# An antibody Fv against acetone carboxylase

The target is a sequence from an Actinomycetes acetone carboxylase, possibly a single domain of the enzyme. Its site is an aromatic, hydrophobic patch formed by a helix and neighbouring strands, bordered by loops and charged side chains.

Target sequence: MTAELECARAECRERATHHIVWRNPRIHAEDRRKIWLACDAHVGFLSDYLRARDFPVTVHEGMPA

Starting Fv: VH: QVQLVQSGAEVKKPGSSVKVSCKASGGTGNVFFMSWVRQAPGQGLEYLGEVESVYNDANYNKKFKGRVTITADKSTSTAYMELSSLRSEDTAVYYCARESLVRGKTPTLMAYWGQGTMVTVSS VL: DVVMTQSPLSLPVTLGQPASISCRSSQSLLESNGITYLNWFQQRPGQSPRRLIYKVSNRESGVPDRFSGSGSGTDFTLKISRVEAEDVGVYYCMQDAQEPYTFGQGTKLEIK

The predicted pose of the binder on its target:
Amino acid sequence: MTAELECARAECRERATHHIVWRNPRIHAEDRRKIWLACDAHVGFLSDYLRARDFPVTVHEGMPA
Amino acid sequence: QVQLVQSGAEVKKPGSSVKVSCKASGGTGNVFFMSWVRQAPGQGLEYLGEVESVYNDANYNKKFKGRVTITADKSTSTAYMELSSLRSEDTAVYYCARESLVRGKTPTLMAYWGQGTMVTVSS
Amino acid sequence: DVVMTQSPLSLPVTLGQPASISCRSSQSLLESNGITYLNWFQQRPGQSPRRLIYKVSNRESGVPDRFSGSGSGTDFTLKISRVEAEDVGVYYCMQDAQEPYTFGQGTKLEIK
Repeated sequence: MTAELECARAECRERATHHIVWRNPRIHAEDRRKIWLACDAHVGFLSDYLRARDFPVTVHEGMPA
Repeated sequence: QVQLVQSGAEVKKPGSSVKVSCKASGGTGNVFFMSWVRQAPGQGLEYLGEVESVYNDANYNKKFKGRVTITADKSTSTAYMELSSLRSEDTAVYYCARESLVRGKTPTLMAYWGQGTMVTVSS
Repeated sequence: DVVMTQSPLSLPVTLGQPASISCRSSQSLLESNGITYLNWFQQRPGQSPRRLIYKVSNRESGVPDRFSGSGSGTDFTLKISRVEAEDVGVYYCMQDAQEPYTFGQGTKLEIK
């Protein structure tokens, strides 16, 4: 399985089942969308981590289009 | 519970480079944002930039962009700050700082700080 | 860049008495999500900085309740209701509303 299909957490080699779309709104003048890939076990942890930074976050099943 | 341990003090000549490491232990594991802040002797605090560990993506204070490279290695929970083209005014203590996450609580940017790394630039 | 200005820069205080430190930002730290991004840090002599207060008035875990933060918009205050010997050090305000994050100049608190 290639790294681009794996869960974002370093110890996790599970296939991603979700993608988490987020951005850092504190960076001036840049409209970026970043994606973290997550397996079922870690999607909650990874999305909660990003939300704790007050970042906008949306969680989607499957891989990005 | 998170501890940040930085590499040891450095003495450098003008025009050279320095790379400071910051290893995290405890806490939330290998997913992190790491900030770098410096303090010249007898002076205040100055933010250098921040990196996220998942994709090794960084942003920099524009005052240092072009001379500073901030990276992360999520497999070792370690962040690095490299400063090139050193000048005497870069003499400072360099700190790494990491946020704390408590589920259901307010985020806490720069909640944990390393012990600092003294970088002395002299001829 | 958002400029953070502290006053006073030097603050001698008698042990057991209150202390107050002012911080002013060059623009509002209130963001569109309704949150104001102002922090206070303490740096004891020879130590790394330690966060005391985040989001204006929230005490970090383990920070005594004699420390309090207040303010809004561009004007903020850190108060210590009764100064103790361990409070000696330099206090910094910091904004994380906009990158680059910026600190005030610091206020050196000393026991008289």

Structures and outcomes here are computed rather than measured, so every effect on binding is a prediction. Residues are numbered sequentially along each chain.

Initially, heavy-chain V31 and F33 cover the patch around target W36 and Y49. Heavy-chain E50 and E99 pair with target R53, while the light chain meets target R26 and D54. Each round edits the baseline, the best design so far.

## Round 1

Heavy-chain L101I/R103K leaves predicted binding about the same, and the baseline stands. Isoleucine retains leucine's contacts with target Y49 and A52, while lysine drops arginine's salt bridge to target D48. That bridge appears dispensable here.

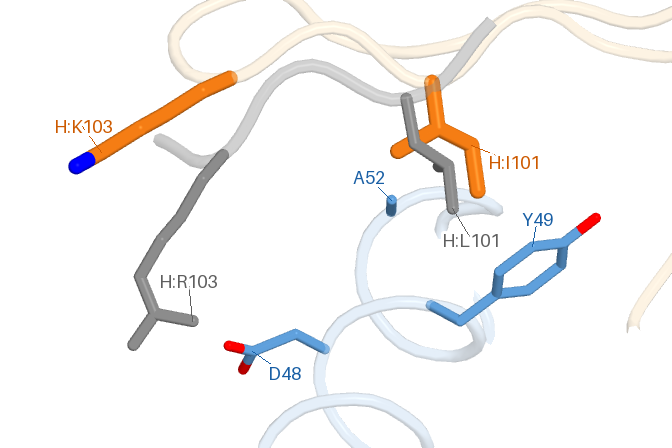
Heavy-chain L101I/R103K, with old side chains gray, new ones orange, and target D48, Y49 and A52 blue. These views use one predicted model apiece and draw its polar contacts as dashes; a bond that most other predictions lack is treated as absent in the text.

## Round 2

Heavy-chain F33E with light-chain D96K gives a large predicted loss and is discarded. Heavy-chain F33 normally lies among target W22, W36, Y49, L50 and F55, and light-chain D96 pairs with target R26. The variant cannot be placed reliably, but burying a carboxylate and bringing lysine near arginine are both plausible costs.

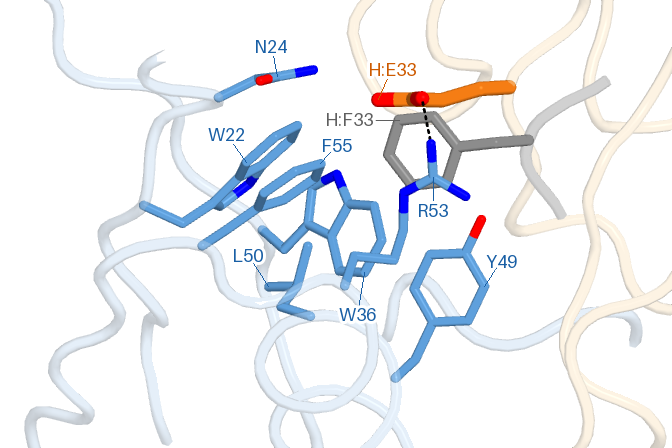
Heavy-chain F33E with target W22, W36, Y49, L50 and F55.

## Round 3

Heavy-chain T28Q/D57E is computed to be roughly neutral and is not retained. Glutamine touches target F45 as threonine does, and the longer acid preserves the salt bridge to target K34. Both positions seem to tolerate extra length.

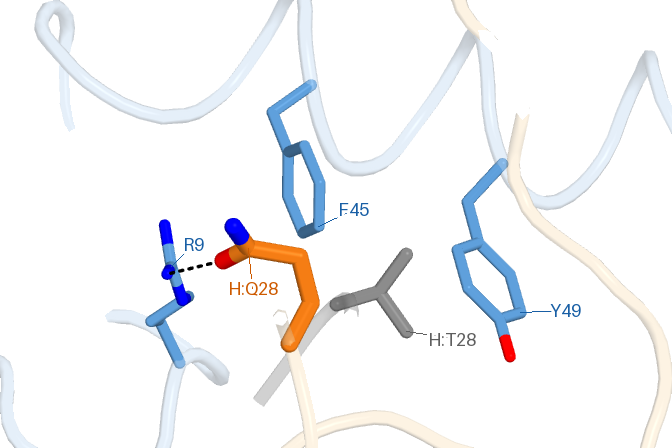
Heavy-chain T28Q with target R9, F45 and Y49.

## Round 4

With heavy-chain F33M and light-chain Y101Q, predicted binding is weaker, so neither is kept. Flexible side chains replace the ring in the hydrophobic patch and the ring against target R26. Either change could loosen packing, though there is no dependable structure to confirm this.

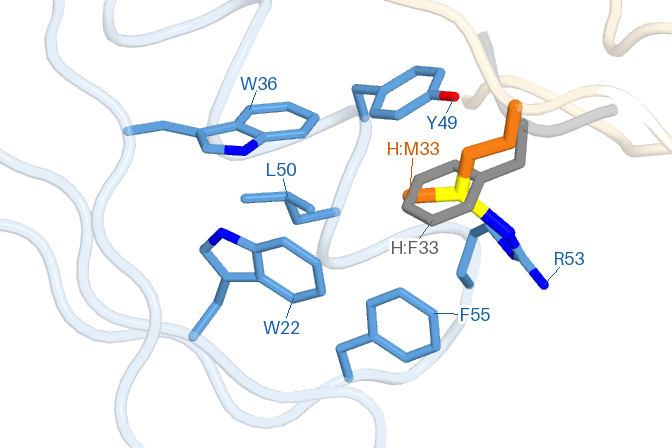
Heavy-chain F33M with target W22, W36, Y49 and F55.

## Round 5

Heavy-chain F33Y with light-chain I35Q is predicted to impair binding and is dropped. The original light-chain I35 only grazes target D54, so suspicion falls on tyrosine's hydroxyl, which may fit poorly in the hydrophobic patch. The binding geometry is uncertain, and the two effects cannot be separated.

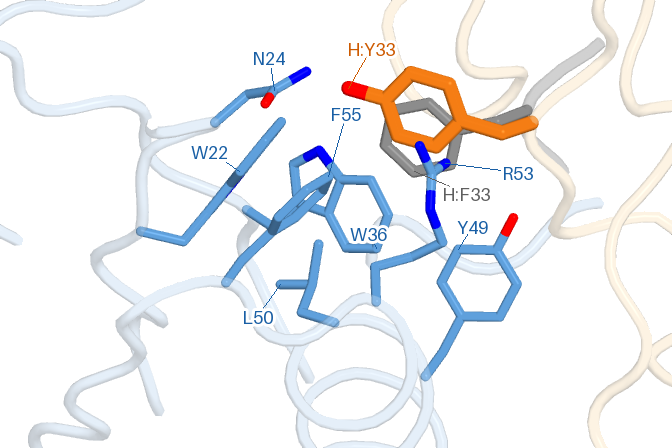
Heavy-chain F33Y with target W22, N24, W36 and Y49.

## Round 6

Heavy-chain V31I with light-chain Q98N makes little predicted difference, leaving the baseline in place. Isoleucine gives up valine's contacts with target R9, W36, F45, L46 and Y49, but neighbouring heavy-chain F32 takes over R9 and W36, perhaps compensating. The light-chain edit removes a marginal contact with target R26.

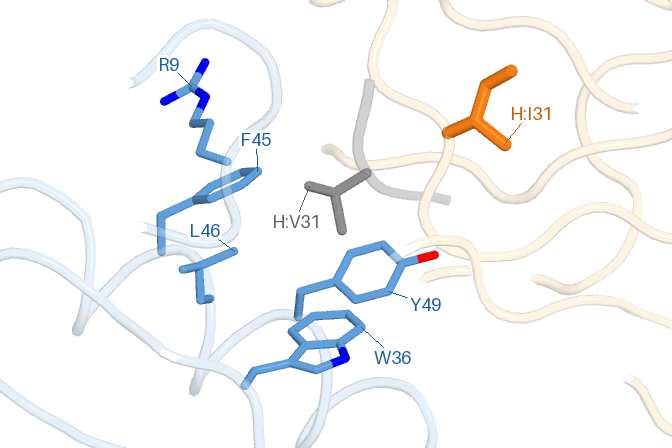
Heavy-chain V31I with target R9, W36, F45, L46 and Y49.

## Round 7

Heavy-chain V54A/E99R is computed to be unfavorable and is set aside. In the baseline, the valine rests on target A8 and W36, while the glutamate hydrogen-bonds to target Y49 and pairs with R53. No trustworthy arrangement emerges, so reduced packing and repulsion between arginines remain inferences.

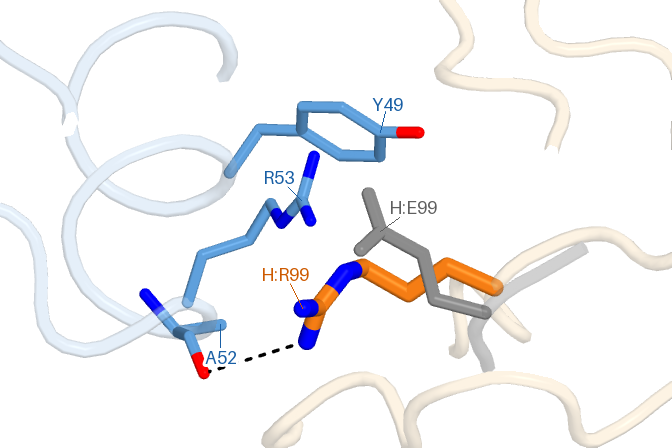
Heavy-chain E99R with target Y49, A52 and R53.

## Round 8

With heavy-chain A111E and light-chain A97L, the modelled interface improves, and both enter the baseline. Light-chain position 97 goes from brushing target R26 to making a backbone hydrogen bond with it, and light-chain E31 gains a salt bridge to the same arginine. Better engagement of R26 is a plausible explanation. Heavy-chain position 111 has no persistent target contact before or after, although it could act indirectly.

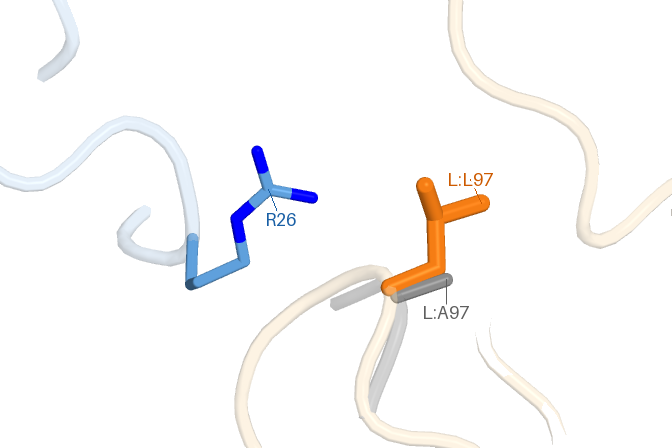
Light-chain A97L with target R26.

## Round 9

Heavy-chain F33L/E99Q yields no clear predicted change and is not adopted. Leucine keeps target Y49 but loses the ring's wider contacts, while heavy-chain E52 picks up target W22 and W36, possibly offsetting the loss. Glutamine still hydrogen-bonds with target Y49 and lies against R53. In this combination, neither the ring nor the charge seems essential.

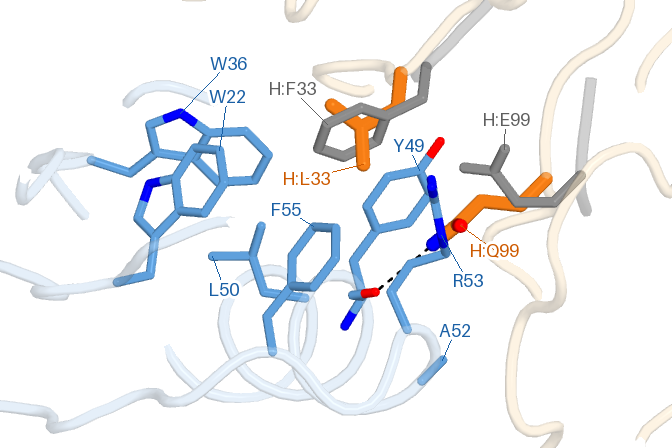
Heavy-chain F33L/E99Q with target W22, W36, Y49 and R53.

## Round 10

Heavy-chain F32W/Y55S brings a predicted loss, and the baseline holds. Tryptophan, like phenylalanine, only skims target Y49. Serine forfeits tyrosine's packing on target I35 and W36 and its hydrogen bond to the I35 backbone. Losing this hold on the strand may explain the result, though the bulkier tryptophan could contribute.

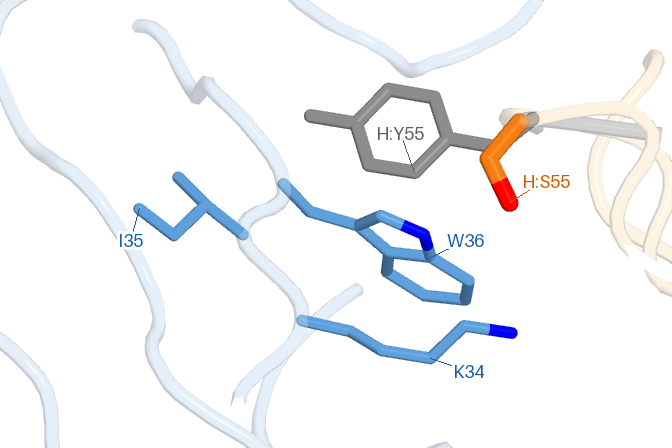
Heavy-chain Y55S with target K34, I35 and W36.

## Round 11

Heavy-chain E99L with light-chain Q98D is predicted to improve binding, and both carry forward. In the preceding baseline, the glutamate contacts target Y49 but no longer forms a salt bridge with R53. Leucine makes a backbone hydrogen bond to Y49 and leans on R53, whose aliphatic stem may suit a nonpolar neighbour. The light-chain aspartate loses glutamine's faint contact with target R26, but a longer-range attraction remains possible.

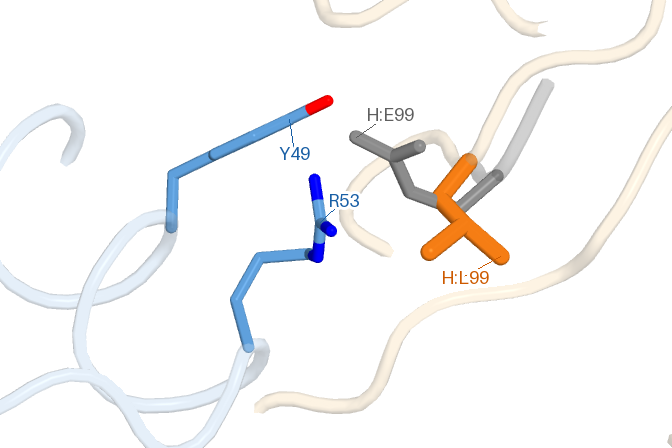
Heavy-chain E99L with target Y49 and R53.

## Round 12

Heavy-chain V31I/D57E produces a predicted gain and becomes the baseline. Isoleucine relinquishes valine's contacts with target W36 and L46, while heavy-chain F32 gains target R9, W36 and F45. Glutamate maintains the salt bridge to target K34. The handover to F32 may help, yet each edit appears in an earlier neutral pair, suggesting that the benefit depends on context.

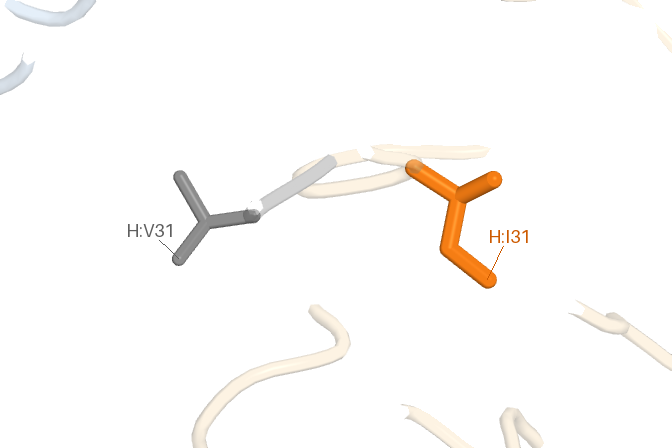
Heavy-chain V31I, with the old binder laid onto the new pose and no target residue near enough to draw.

## Round 13

After heavy-chain F32V/F33I, predicted binding is far weaker, and the pair is rejected. The two rings together cover the patch, including target W22, W36, F45, Y49 and F55. Smaller, beta-branched side chains probably cannot fill the same space, although the variant has no reliable structure to inspect.

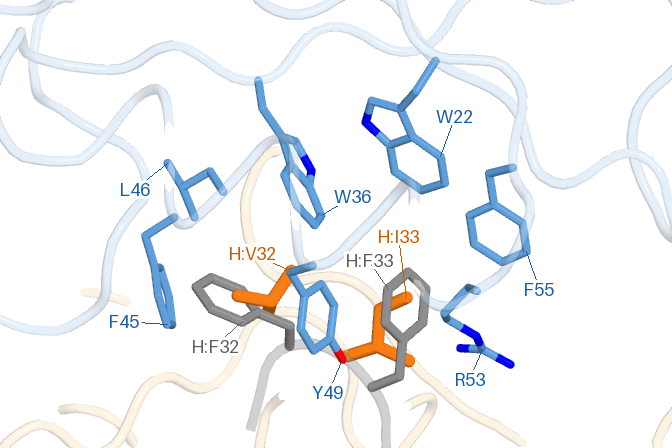
Heavy-chain F32V/F33I with target W22, W36, F45, Y49 and F55.

## Round 14

With heavy-chain L101R/R103W, the modelled interface deteriorates, so the baseline stays. Leucine lies along target F45, D48 and Y49, whereas its arginine replacement sits close to target R26 and R53, where like charges may repel. Heavy-chain L99 also loses its contacts with target Y49 and R53. Neither residue at heavy-chain position 103 steadily touches the target here.

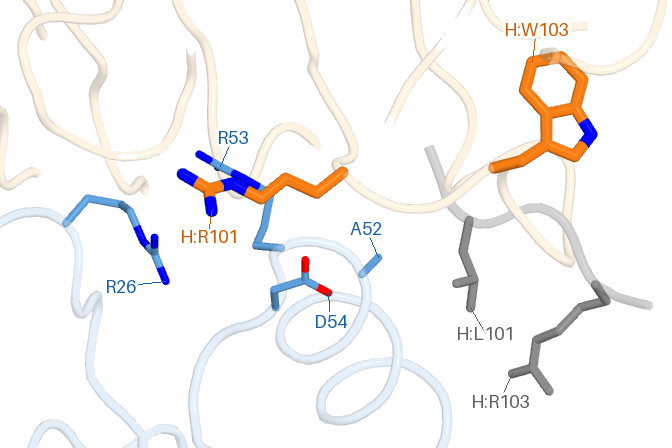
Heavy-chain L101R/R103W with target R26, A52, R53 and D54, the old binder laid onto the new pose.

## Round 15

Heavy-chain F32L with light-chain Y101P is computed to be favorable, and both are kept. Leucine releases target R9 but retains W36, F45, L46 and Y49. Proline packs against target R26, which tyrosine scarcely reaches. That arginine gains a hydrogen bond with heavy-chain Y47 and a salt bridge with light-chain E99, while losing its links to light-chain E31 and L97. This exchange of partners may contribute, but neither edit is tested alone.

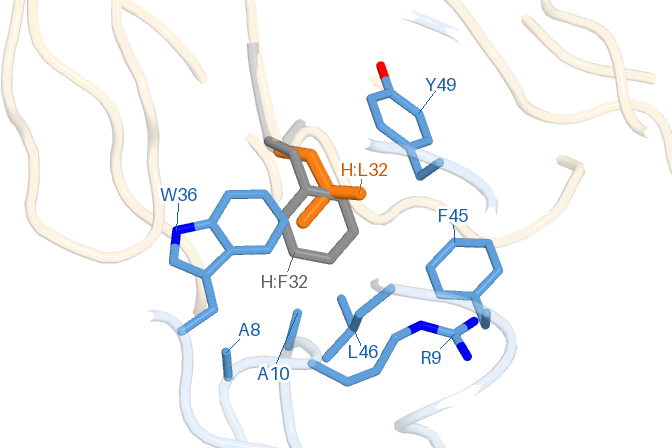
Heavy-chain F32L with target R9, W36, F45, L46 and Y49.

## Round 16

Heavy-chain L32F with light-chain E99F weakens predicted binding and is not retained. The restored heavy-chain phenylalanine touches the same target residues as leucine. The light-chain phenylalanine keeps target I27 but cannot form the salt bridge to R26, which also loses contact with heavy-chain Y47 and light-chain P101. Disruption around this arginine is the likelier cause.

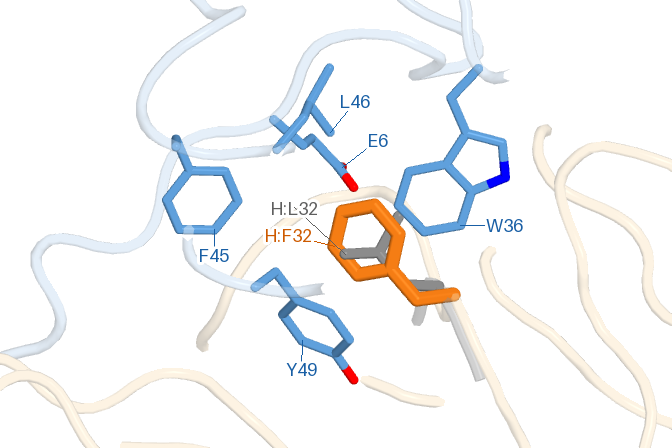
Heavy-chain L32F with target W36, F45, L46 and Y49.

## The resulting design

The best design comes from round 15, with predicted binding far stronger than at the start and a confidently modelled interface. It carries heavy-chain V31I/F32L/D57E/E99L/A111E and light-chain A97L/Q98D/Y101P.

Final Fv: VH: QVQLVQSGAEVKKPGSSVKVSCKASGGTGNILFMSWVRQAPGQGLEYLGEVESVYNEANYNKKFKGRVTITADKSTSTAYMELSSLRSEDTAVYYCARLSLVRGKTPTLMEYWGQGTMVTVSS VL: DVVMTQSPLSLPVTLGQPASISCRSSQSLLESNGITYLNWFQQRPGQSPRRLIYKVSNRESGVPDRFSGSGSGTDFTLKISRVEAEDVGVYYCMQDLDEPPTFGQGTKLEIK

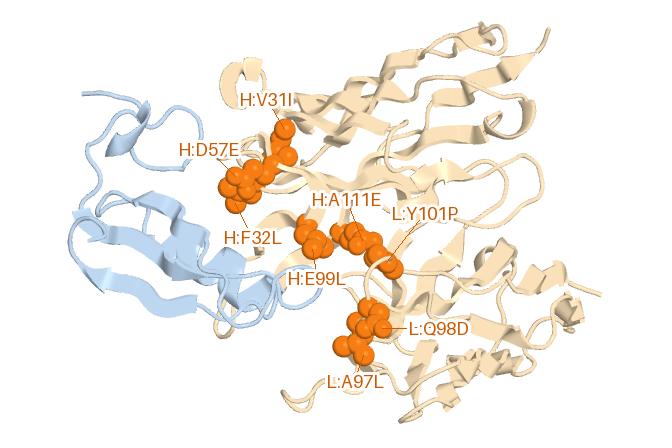
The final complex, with the target pale blue, the binder pale orange and side chains that differ from the start as orange spheres.

## What this target wants

The predictions favor hydrophobic coverage of the patch around target W36 and Y49. Heavy-chain position 32 suits leucine or phenylalanine, and position 33 suits phenylalanine, with leucine tolerated in one pairing. Heavy-chain L99 and L101 cover the helix, while Y55 offers the strand both a ring and a hydrogen bond.

At the rim, the models favor complementary charges: heavy-chain E50 for target R53, an acid at heavy-chain 57 for target K34, light-chain K55 for target D54, and light-chain E99, supported by P101 packing, for target R26.

Because the edits come in pairs, the cautions are inferences. The predictions argue against polar groups at heavy-chain 33, beta-branched residues at both 32 and 33, a small residue at heavy-chain 55, and added positive charge near target R26 or R53.